Engineer: The target is a replication protein from Bacilli: MSSLLIDEHPLVVLPSLAKEIGLNEAIMLQQIHFWISKRKHFEDGRYWVYNSYDSWAEQFPFWSKSTIIRILKRLEDRGLIESGNYNRLKIDNTKWYTVNYVKVSELPRKNTPSSQVE

The starting antibody Fv, numbered sequentially along each chain, is: VH: QVHLVQSGAEVKEPGSSVTVSCKASGGTFNDYYFSWVRQAPGQGLEWMGGINPRSGSTTSAQRFQGRVTFTADESTTTVYMDLSSLRSDDTAVYYCAREYSGFPGRSSYLSSEEYGSWGQGTLVTVSS VL: EIVMTQSPATLSLSSGERATLSCRASRSVYWSVAWYQQKPGQAPRLLIYDASKRATGFSARFAGSGSGTEFTLTISSLQSEDSAIYYCQQDYSLPPWTFGQGTKVEIK

Folding the sequences together gives this model.
Amino acid sequence: MSSLLIDEHPLVVLPSLAKEIGLNEAIMLQQIHFWISKRKHFEDGRYWVYNSYDSWAEQFPFWSKSTIIRILKRLEDRGLIESGNYNRLKIDNTKWYTVNYVKVSELPRKNTPSSQVE
Amino acid sequence: QVHLVQSGAEVKEPGSSVTVSCKASGGTFNDYYFSWVRQAPGQGLEWMGGINPRSGSTTSAQRFQGRVTFTADESTTTVYMDLSSLRSDDTAVYYCAREYSGFPGRSSYLSSEEYGSWGQGTLVTVSS
Amino acid sequence: EIVMTQSPATLSLSSGERATLSCRASRSVYWSVAWYQQKPGQAPRLLIYDASKRATGFSARFAGSGSGTEFTLTISSLQSEDSAIYYCQQDYSLPPWTFGQGTKVEIK
């Protein structure tokens, strides 16, 4: 029997992260990290992801665009993500995002090993 | 709907260079990462590198660095691979492939075309 | 730098048998594995993406499974048209995307 109730790729919720920064913020931060981990876009010594707010909304159909904007703003205000622009064309305003892993590692939580992904 | 069409087969002398083109139709050109993969006769698939047209950034597999250049032309929706200093062991079929890179749809509902697609391949023969 | 290792190198089976192809990643690629079918003289065709999603145009006889480091392609009832080389590929991390060396499936 599949461990998933329905056939889709799940979003990952890390309970201690969710407790510290909020459920929605933990979901979004983990998703940004997932796309960063694909290492598709390397700029200024770091890996990035880029999306429009519409594309973020497609990944999170249970949130409005305004909710997504607030979540991203809270993550950025906490210094947990950074935004940028590496678009070649000046008229392209698509935002690029990366995770500040130093700031994430400084969050108060138990001494949980990094291999806790299960 | 979405197709990658590559330039025709080429026969080259050792030491020369080759350019393979790959024209994309369908979709928004800057929403895709374009990779080049080659296959020598009777061998497996070898990733060579690629280009992100949105940023203009390129990446090359280490064994091809210094010999390969990737470019993109948005006006013609075409990507190019230039391989120089050709050797007989560069004889291979060269494929372009693309993958949706910046605006994934709902992860549970990506079509196989949105996930990625391949060109028909271009045989490059380097005579000895 | 993620190495994808396929086994077996060749799988010779009778029509109607179940084929099981294995693919192992040198470190976790989560579910970011694709399988390709390649017949002689043709480009690879995407068969499975995201470890378990079947591409359009392939029979339900093809099933992908696994996550992390261990992945399996299963062909539940082997048909003559399934004779091909099958490649697994990680698309979790660039550069480089890496392919397994291939498993050749033959009908005996």
């Amino acid at each position: 029997m599949s461990s998933l109730l329905i056939d889709e790729h799940p979003l990952v919720v890390l309970p201690s992260l969710a407790k510290e920064i909020g459920l929605n913020e933990a979901i979004m931060l983990q998703q940004i990290h997932f796309w960063i981990s694909k290492r598709k876009h390397f700029e200024d010594g770091r890996y990035w992801v880029y999306n429009s707010y519409d594309s973020w909304a497609e990944q999170f159909p249970f949130w409005s665009k305004s909710t997504i904007i607030r979540i991203l703003k809270r993550l950025e205000d906490r210094g947990l993500i950074e935004s940028g622009n590496y678009n070649r064309l000046k008229i392209d305003n698509t935002k690029w995002y990366t995770v500040n892993y130093v700031k994430v590692s400084e969050l108060p939580r138990k001494n949980t090993p990094s291999s806790q992904v299960e | 709907q979405v197709h990658l069409v590559q330039s025709g087969a080429e026969v080259k002398e050792p030491g020369s260079s080759v350019t393979v083109s790959c024209k994309a139709s369908g979709g928004t050109f800057n929403d895709y990462y374009f990779s080049w993969v080659r296959q020598a006769p009777g061998q497996g698939l070898e990733w060579m590198g690629g280009i992100n047209p949105r940023s203009g950034s390129t990446t090359s597999a280490q064994r091809f660095q210094g010999r390969v250049t990737f470019t993109a032309d948005e006006s013609t929706t075409t990507v190019y691979m230039d391989l120089s200093s050709l050797r007989s062991d560069d004889t291979a079929v060269y494929y372009c492939a693309r993958e949706y890179s910046g605006f994934p749809g709902r992860s549970s509902y990506l079509s196989s075309e949105e996930y990625g697609s391949w060109g028909q391949g271009t045989l490059v023969t380097v005579s000895s | 730098e993620i190495v994808m290792t396929q086994s077996p190198a060749t799988l010779s089976l009778s029509s109607g048998e179940r084929a099981t192809l294995s693919c192992r990643a040198s470190r976790s690629v989560y579910w970011s594995v694709a399988w390709y079918q390649q017949k002689p003289g043709q480009a690879p065709r995407l068969l499975i993406y995201d470890a378990s999603k079947r591409a359009t145009g392939f029979s339900a006889r093809f099933a992908g499974s696994g996550s992390g480091t261990e992945f399996t392609l299963t062909i539940s009832s082997l048909q003559s048209e399934d004779s091909a080389i099958y490649y697994c590929q990680q698309d979790y991390s660039l550069p480089p995307w890496t392919f397994g060396q291939g498993t050749k499936v033959e009908i005996k």

Analyst: All structures and outcomes here are computed predictions, not measurements.

Engineer: Does the variant with heavy-chain Ser101Asn and Ser107Phe and light-chain Tyr30Phe bind more tightly or more loosely than the start?

Analyst: Neither; it is predicted to bind about as well, so the start remains the running best. In CDR-H3, Asn101 keeps a hydrogen bond to target Tyr50 but trades the one to His41 for packing against Lys40. Heavy-chain Phe107 and light-chain Phe30 gain contacts with target Trp35 and Phe34 respectively. Gains and losses may cancel.

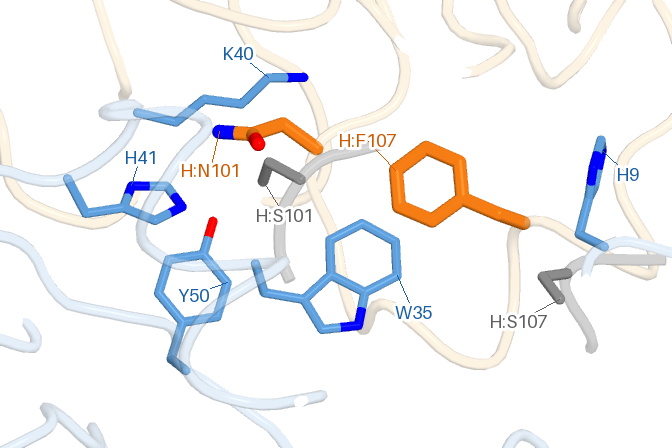
Heavy-chain Ser101Asn and Ser107Phe near target Trp35, Lys40, His41 and Tyr50, with old side chains gray, new ones orange and target residues blue. Each close-up shows one of several predicted models, with close polar atoms joined by dashes; only those that persist from model to model count as bonds in the text.

Engineer: Following heavy-chain Asn52Arg, how does the binder compare with the running best?

Analyst: It is predicted to bind far worse. Asn52, in CDR-H2, hydrogen-bonds to target His41 and Tyr50, whereas the variant cannot be placed reliably. A long, charged arginine probably does not fit this compact polar site.

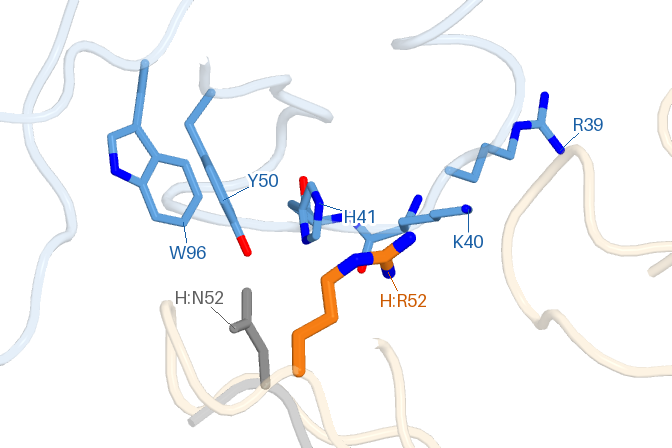
Heavy-chain Asn52Arg, overlaid on the earlier pose, near target His41 and Tyr50.

Engineer: In what direction would heavy-chain Pro53Thr and Phe103Pro with light-chain Tyr92Phe move binding?

Analyst: Upward in the prediction, making this the running best. Pro53 only grazed target Arg88, while Thr53 forms a backbone hydrogen bond with it. Phe103 lay against target Asn51, Ser52, Ser55 and Thr94; Pro103 rests on Tyr50 instead. Light-chain Phe92 gives up bonds to target Ser37 and Lys38 and packs against Arg39. Heavy-chain Asn30 and Asp31 also gain bonds to target Tyr50. No single swap can take the credit.

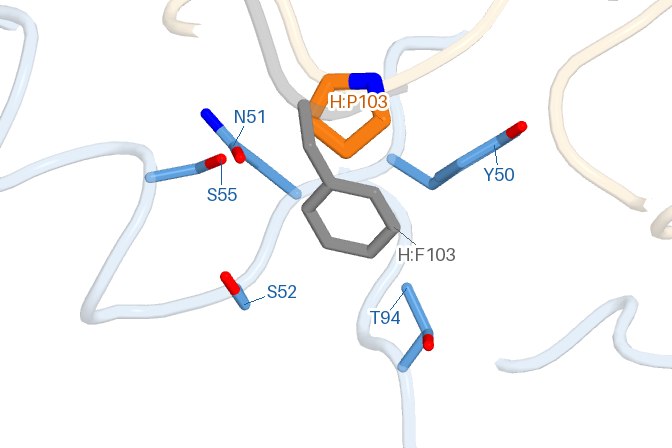
Heavy-chain Phe103Pro among target Tyr50, Asn51, Ser52, Ser55 and Thr94.

Engineer: What is the expected effect of heavy-chain Asn52Ser, Arg54Gly and Ser101Tyr?

Analyst: They are expected to diminish binding sharply, with no dependable docking. Asn52 and Ser101 both bonded to target His41. Arg54 lay against target Tyr50 and Trp96 and formed a salt bridge with Asp92, which glycine cannot do. Any of the swaps could be responsible.

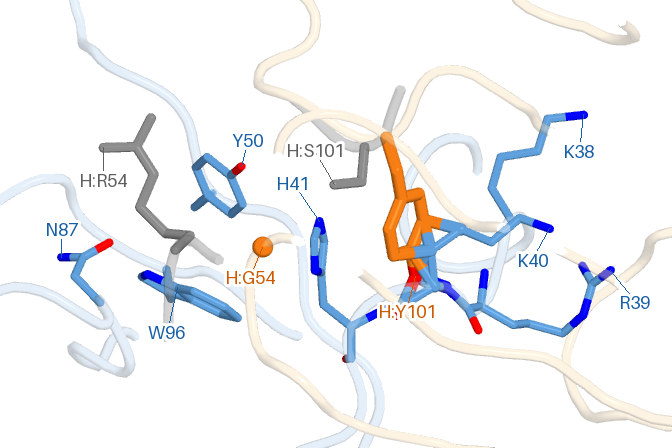
Heavy-chain Ser101Tyr and Arg54Gly near target His41, Tyr50 and Trp96.

Engineer: Heavy-chain Thr53Lys, Ser101Lys and Ser107Arg: good idea or bad idea?

Analyst: Bad idea; predicted binding drops steeply and the placement becomes uncertain. Thr53 and Ser101 made backbone hydrogen bonds with target Arg88 and His41, and Ser107 brushed Trp35. Long, positive side chains may be crowded here, or repelled by target Lys40 and Arg88.

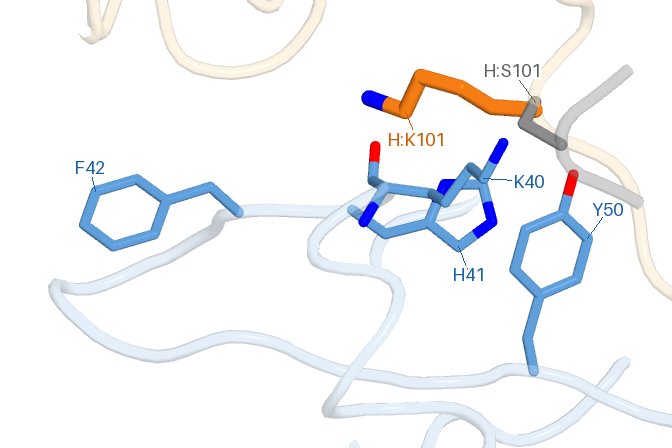
Heavy-chain Ser101Lys near target Lys40, His41 and Tyr50.

Engineer: I only have budget for improvements. Do heavy-chain Asn30Ser and Tyr100Gly with light-chain Phe92Tyr qualify?

Analyst: They don't; modelled binding falls a long way, and no trustworthy complex emerges. Asn30 had a backbone bond with target Tyr50, Tyr100 skimmed Lys40, and Phe92 leaned on Arg39. Glycine might loosen CDR-H3, but these contacts do not single out a cause.

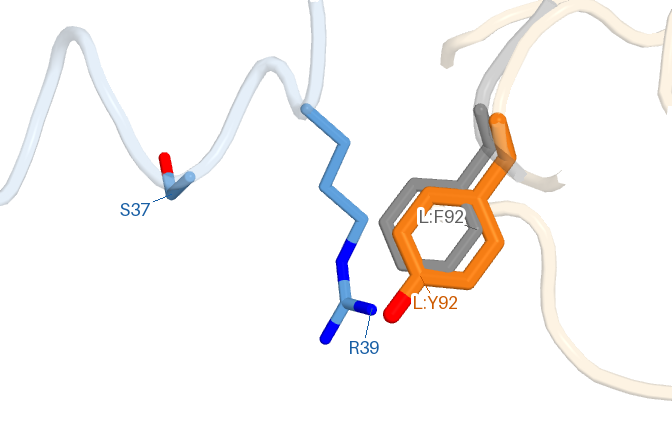
Light-chain Phe92Tyr, overlaid on the earlier pose, beside target Ser37 and Arg39.

Engineer: Do heavy-chain Asn30Ser, Tyr33Leu and Gly116Leu make binding tighter or looser?

Analyst: Tighter, by prediction, so this becomes the running best. In CDR-H1, Ser30 keeps the backbone bond to target Tyr50, and Leu33 packs against Lys40 where tyrosine had no stable contact. Like the glycine before it, Leu116 makes no lasting contact. Heavy-chain Tyr100 and light-chain Phe92 gain backbone bonds with target Lys40 and Arg39, though heavy-chain Asp31 loses its bond to Tyr50. Leu33 is a plausible contributor, but this variant does not isolate it.

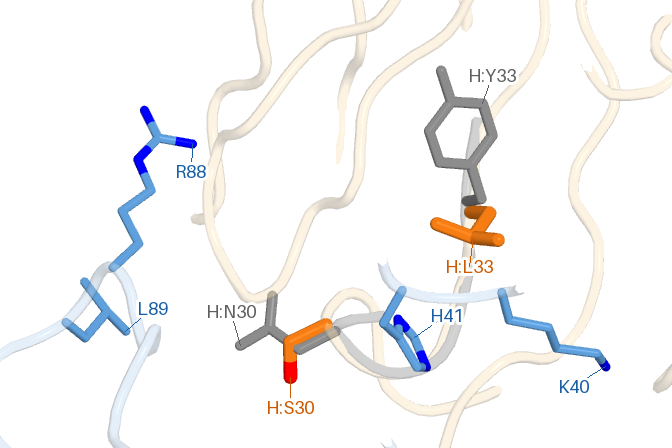
Heavy-chain Asn30Ser and Tyr33Leu with target Lys40, His41, Arg88 and Leu89.

Engineer: How does heavy-chain Ser101Gly compare with the running best?

Analyst: It is predicted to bind better and is carried forward. Glycine keeps serine's backbone hydrogen bonds to target His41 and Tyr50, and heavy-chain Leu33 now reaches His41 too. Those bonds need no side chain, so removing it may let the loops settle closer.

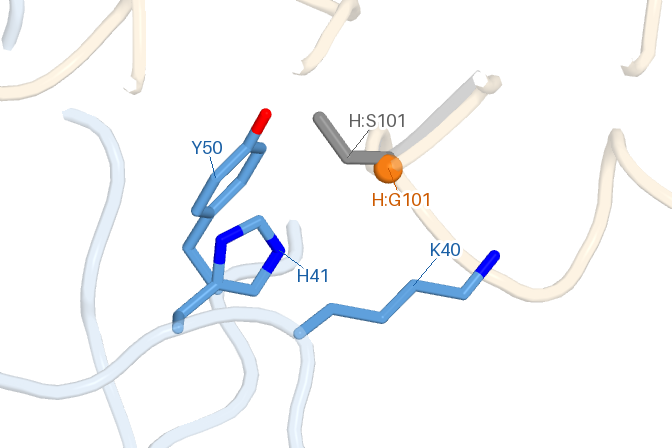
Heavy-chain Ser101Gly beside target Lys40, His41 and Tyr50.

Engineer: Which way would heavy-chain Leu33Tyr move binding?

Analyst: Far downward in the prediction. Leucine packs against target Lys40 and His41, while tyrosine hardly reaches Lys40. The bonds from heavy-chain Tyr115 to target Lys40 and from light-chain Phe92 to Arg39 also vanish. This lone reversal shows that Leu33 matters, probably because it fits the lysine's hydrocarbon stem better than a rigid ring does.

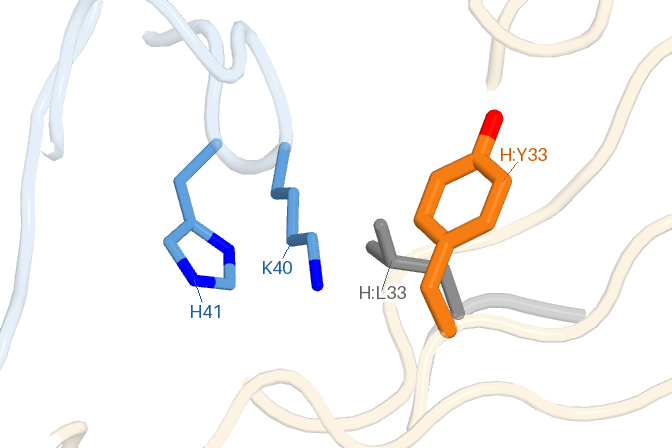
Heavy-chain Leu33Tyr beside target Lys40 and His41.

Engineer: What should I expect from heavy-chain Arg54Asp, Ser55Trp and Gly102Val?

Analyst: Much weaker predicted binding, with no credible binding position. Aspartate would put a negative charge where Arg54 paired with target Asp92. Tryptophan replaces a small serine that bonded to target Glu43 and nestled against Tyr86 and Trp96. Valine adds bulk where Gly102 grazed target Tyr50. Repulsion and crowding are both plausible, but cannot be separated.

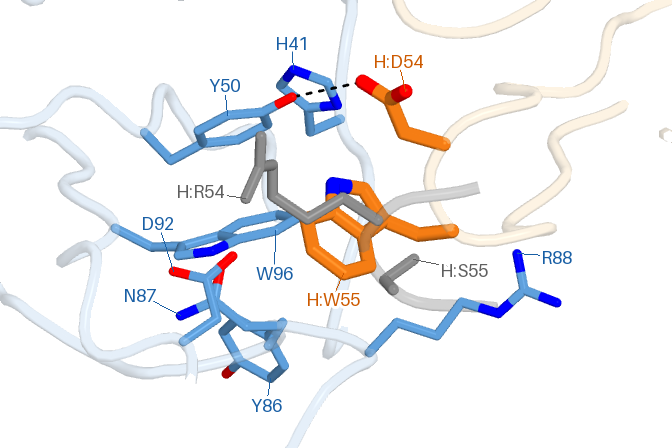
Heavy-chain Ser55Trp and Arg54Asp near target Tyr50, Tyr86, Asp92 and Trp96.

Engineer: Is heavy-chain Asn52Thr a good idea or a bad one?

Analyst: A bad one; computed binding drops. Asparagine's hydrogen bond to target His41 becomes a faint touch, and a regained bond from heavy-chain Asp31 to target Tyr50 does not compensate. Threonine is polar too, so asparagine's reach and shape seem to matter.

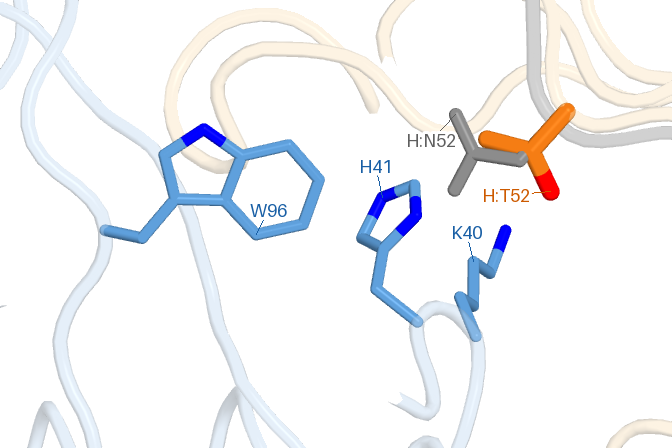
Heavy-chain Asn52Thr near target Lys40, His41 and Trp96.

Engineer: Does heavy-chain Ser108Pro qualify for my budget?

Analyst: It doesn't; predicted binding is flat, so serine stays. Neither residue keeps contact with the target, and this part of CDR-H3 apparently tolerates proline's stiffness.

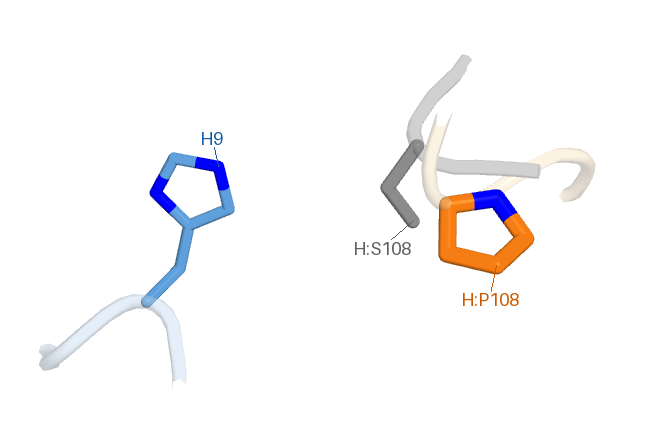
Heavy-chain Ser108Pro with target His9.

Engineer: With heavy-chain Asn52Arg, Glu99Gly and Ser107Asp, is binding tighter or looser?

Analyst: Far looser in the prediction, and the docking is unresolved. The swaps remove Asn52, which bonded to target His41, and Glu99, which formed a salt bridge with Lys40. Ser107 only brushed target Trp35. Asn52Arg was already damaging alone, so the cost of the others is unknown.

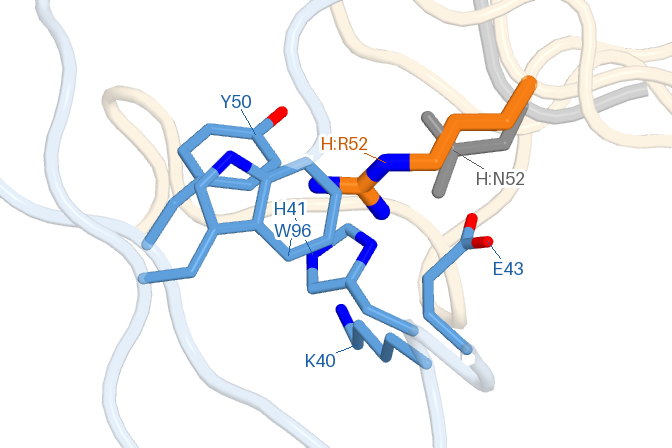
Heavy-chain Asn52Arg, overlaid on the earlier pose, near target His41, Glu43 and Tyr50.

Engineer: Following heavy-chain Asn52Ile with light-chain Asp50Lys and Lys53Ala, how does the binder compare?

Analyst: It is predicted to bind far worse, without a convincing arrangement on the target. Isoleucine's side chain cannot hydrogen-bond to target His41 as Asn52 did. In CDR-L2, Asp50 formed a salt bridge with target Lys38, which lysine would likely repel, while Lys53 scarcely met His9. The blame cannot be divided.

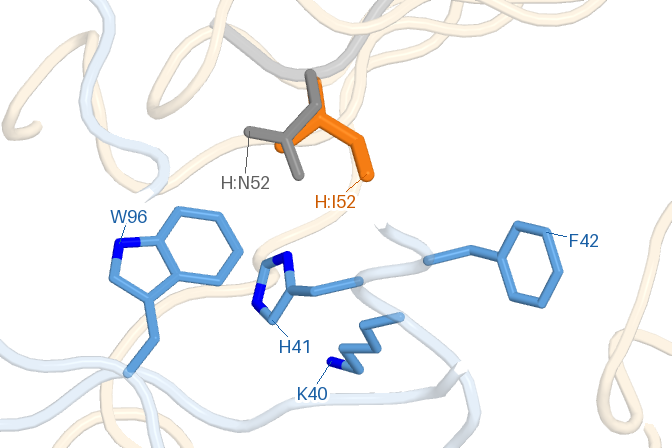
Heavy-chain Asn52Ile, overlaid on the earlier pose, near target Lys40, His41 and Trp96.

Engineer: In what direction, if any, would light-chain Leu94Gln move binding?

Analyst: Predicted binding stays put, so leucine remains. In CDR-L3, glutamine turns a glancing contact with target Tyr47 into a hydrogen bond, which may only repay the cost of shedding water.

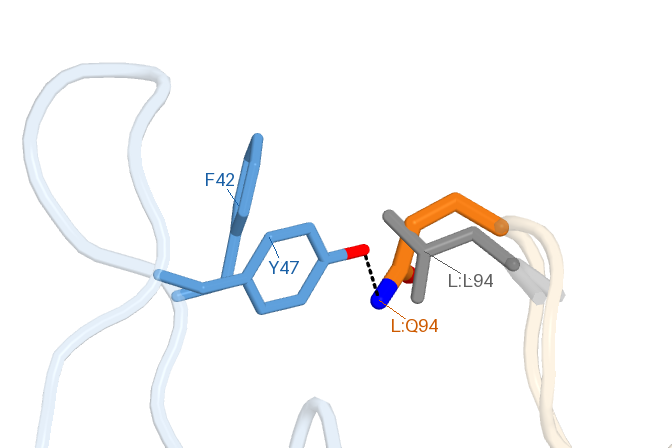
Light-chain Leu94Gln near target Phe42 and Tyr47.

Engineer: Which design is best overall?

Analyst: The one carrying heavy-chain Asn30Ser, Tyr33Leu, Pro53Thr, Ser101Gly, Phe103Pro and Gly116Leu, plus light-chain Tyr92Phe. It is predicted to bind far better than the start, with moderate confidence in its interface.

Its sequence is: VH: QVHLVQSGAEVKEPGSSVTVSCKASGGTFSDYLFSWVRQAPGQGLEWMGGINTRSGSTTSAQRFQGRVTFTADESTTTVYMDLSSLRSDDTAVYYCAREYGGPPGRSSYLSSEEYLSWGQGTLVTVSS VL: EIVMTQSPATLSLSSGERATLSCRASRSVYWSVAWYQQKPGQAPRLLIYDASKRATGFSARFAGSGSGTEFTLTISSLQSEDSAIYYCQQDFSLPPWTFGQGTKVEIK

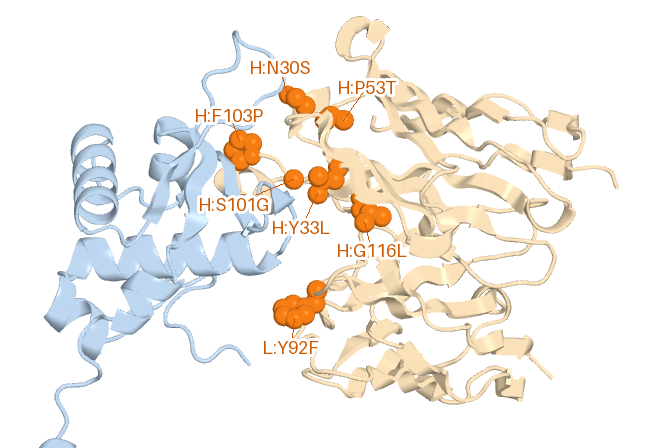
The final complex, with the target pale blue, the binder pale orange and side chains that differ from the start as orange spheres.

Engineer: What does this target want from a binder?

Analyst: The predictions favor a close fit around target Lys40, His41 and Tyr50. The clearest heavy-chain preferences are leucine at 33 for packing, asparagine at 52 for hydrogen bonding, and glycine at 101, where the backbone makes the bonds.

Other contacts are less directly tested. Heavy-chain Arg54 pairs with target Asp92 and lies against Tyr50 and Trp96, while the small heavy-chain Ser55 and Ser57 bond to target Glu43. Acidic heavy-chain Glu99 and light-chain Asp50 meet target Lys40 and Lys38. Heavy-chain Pro103 and Pro104 and light-chain Phe92 supply nonpolar packing.

The predictions argue against replacing heavy-chain Asn52 or restoring tyrosine at 33. More tentatively, since those swaps came in groups, they disfavor bulky side chains at heavy-chain 55 and 101 and charge reversals at the salt bridges.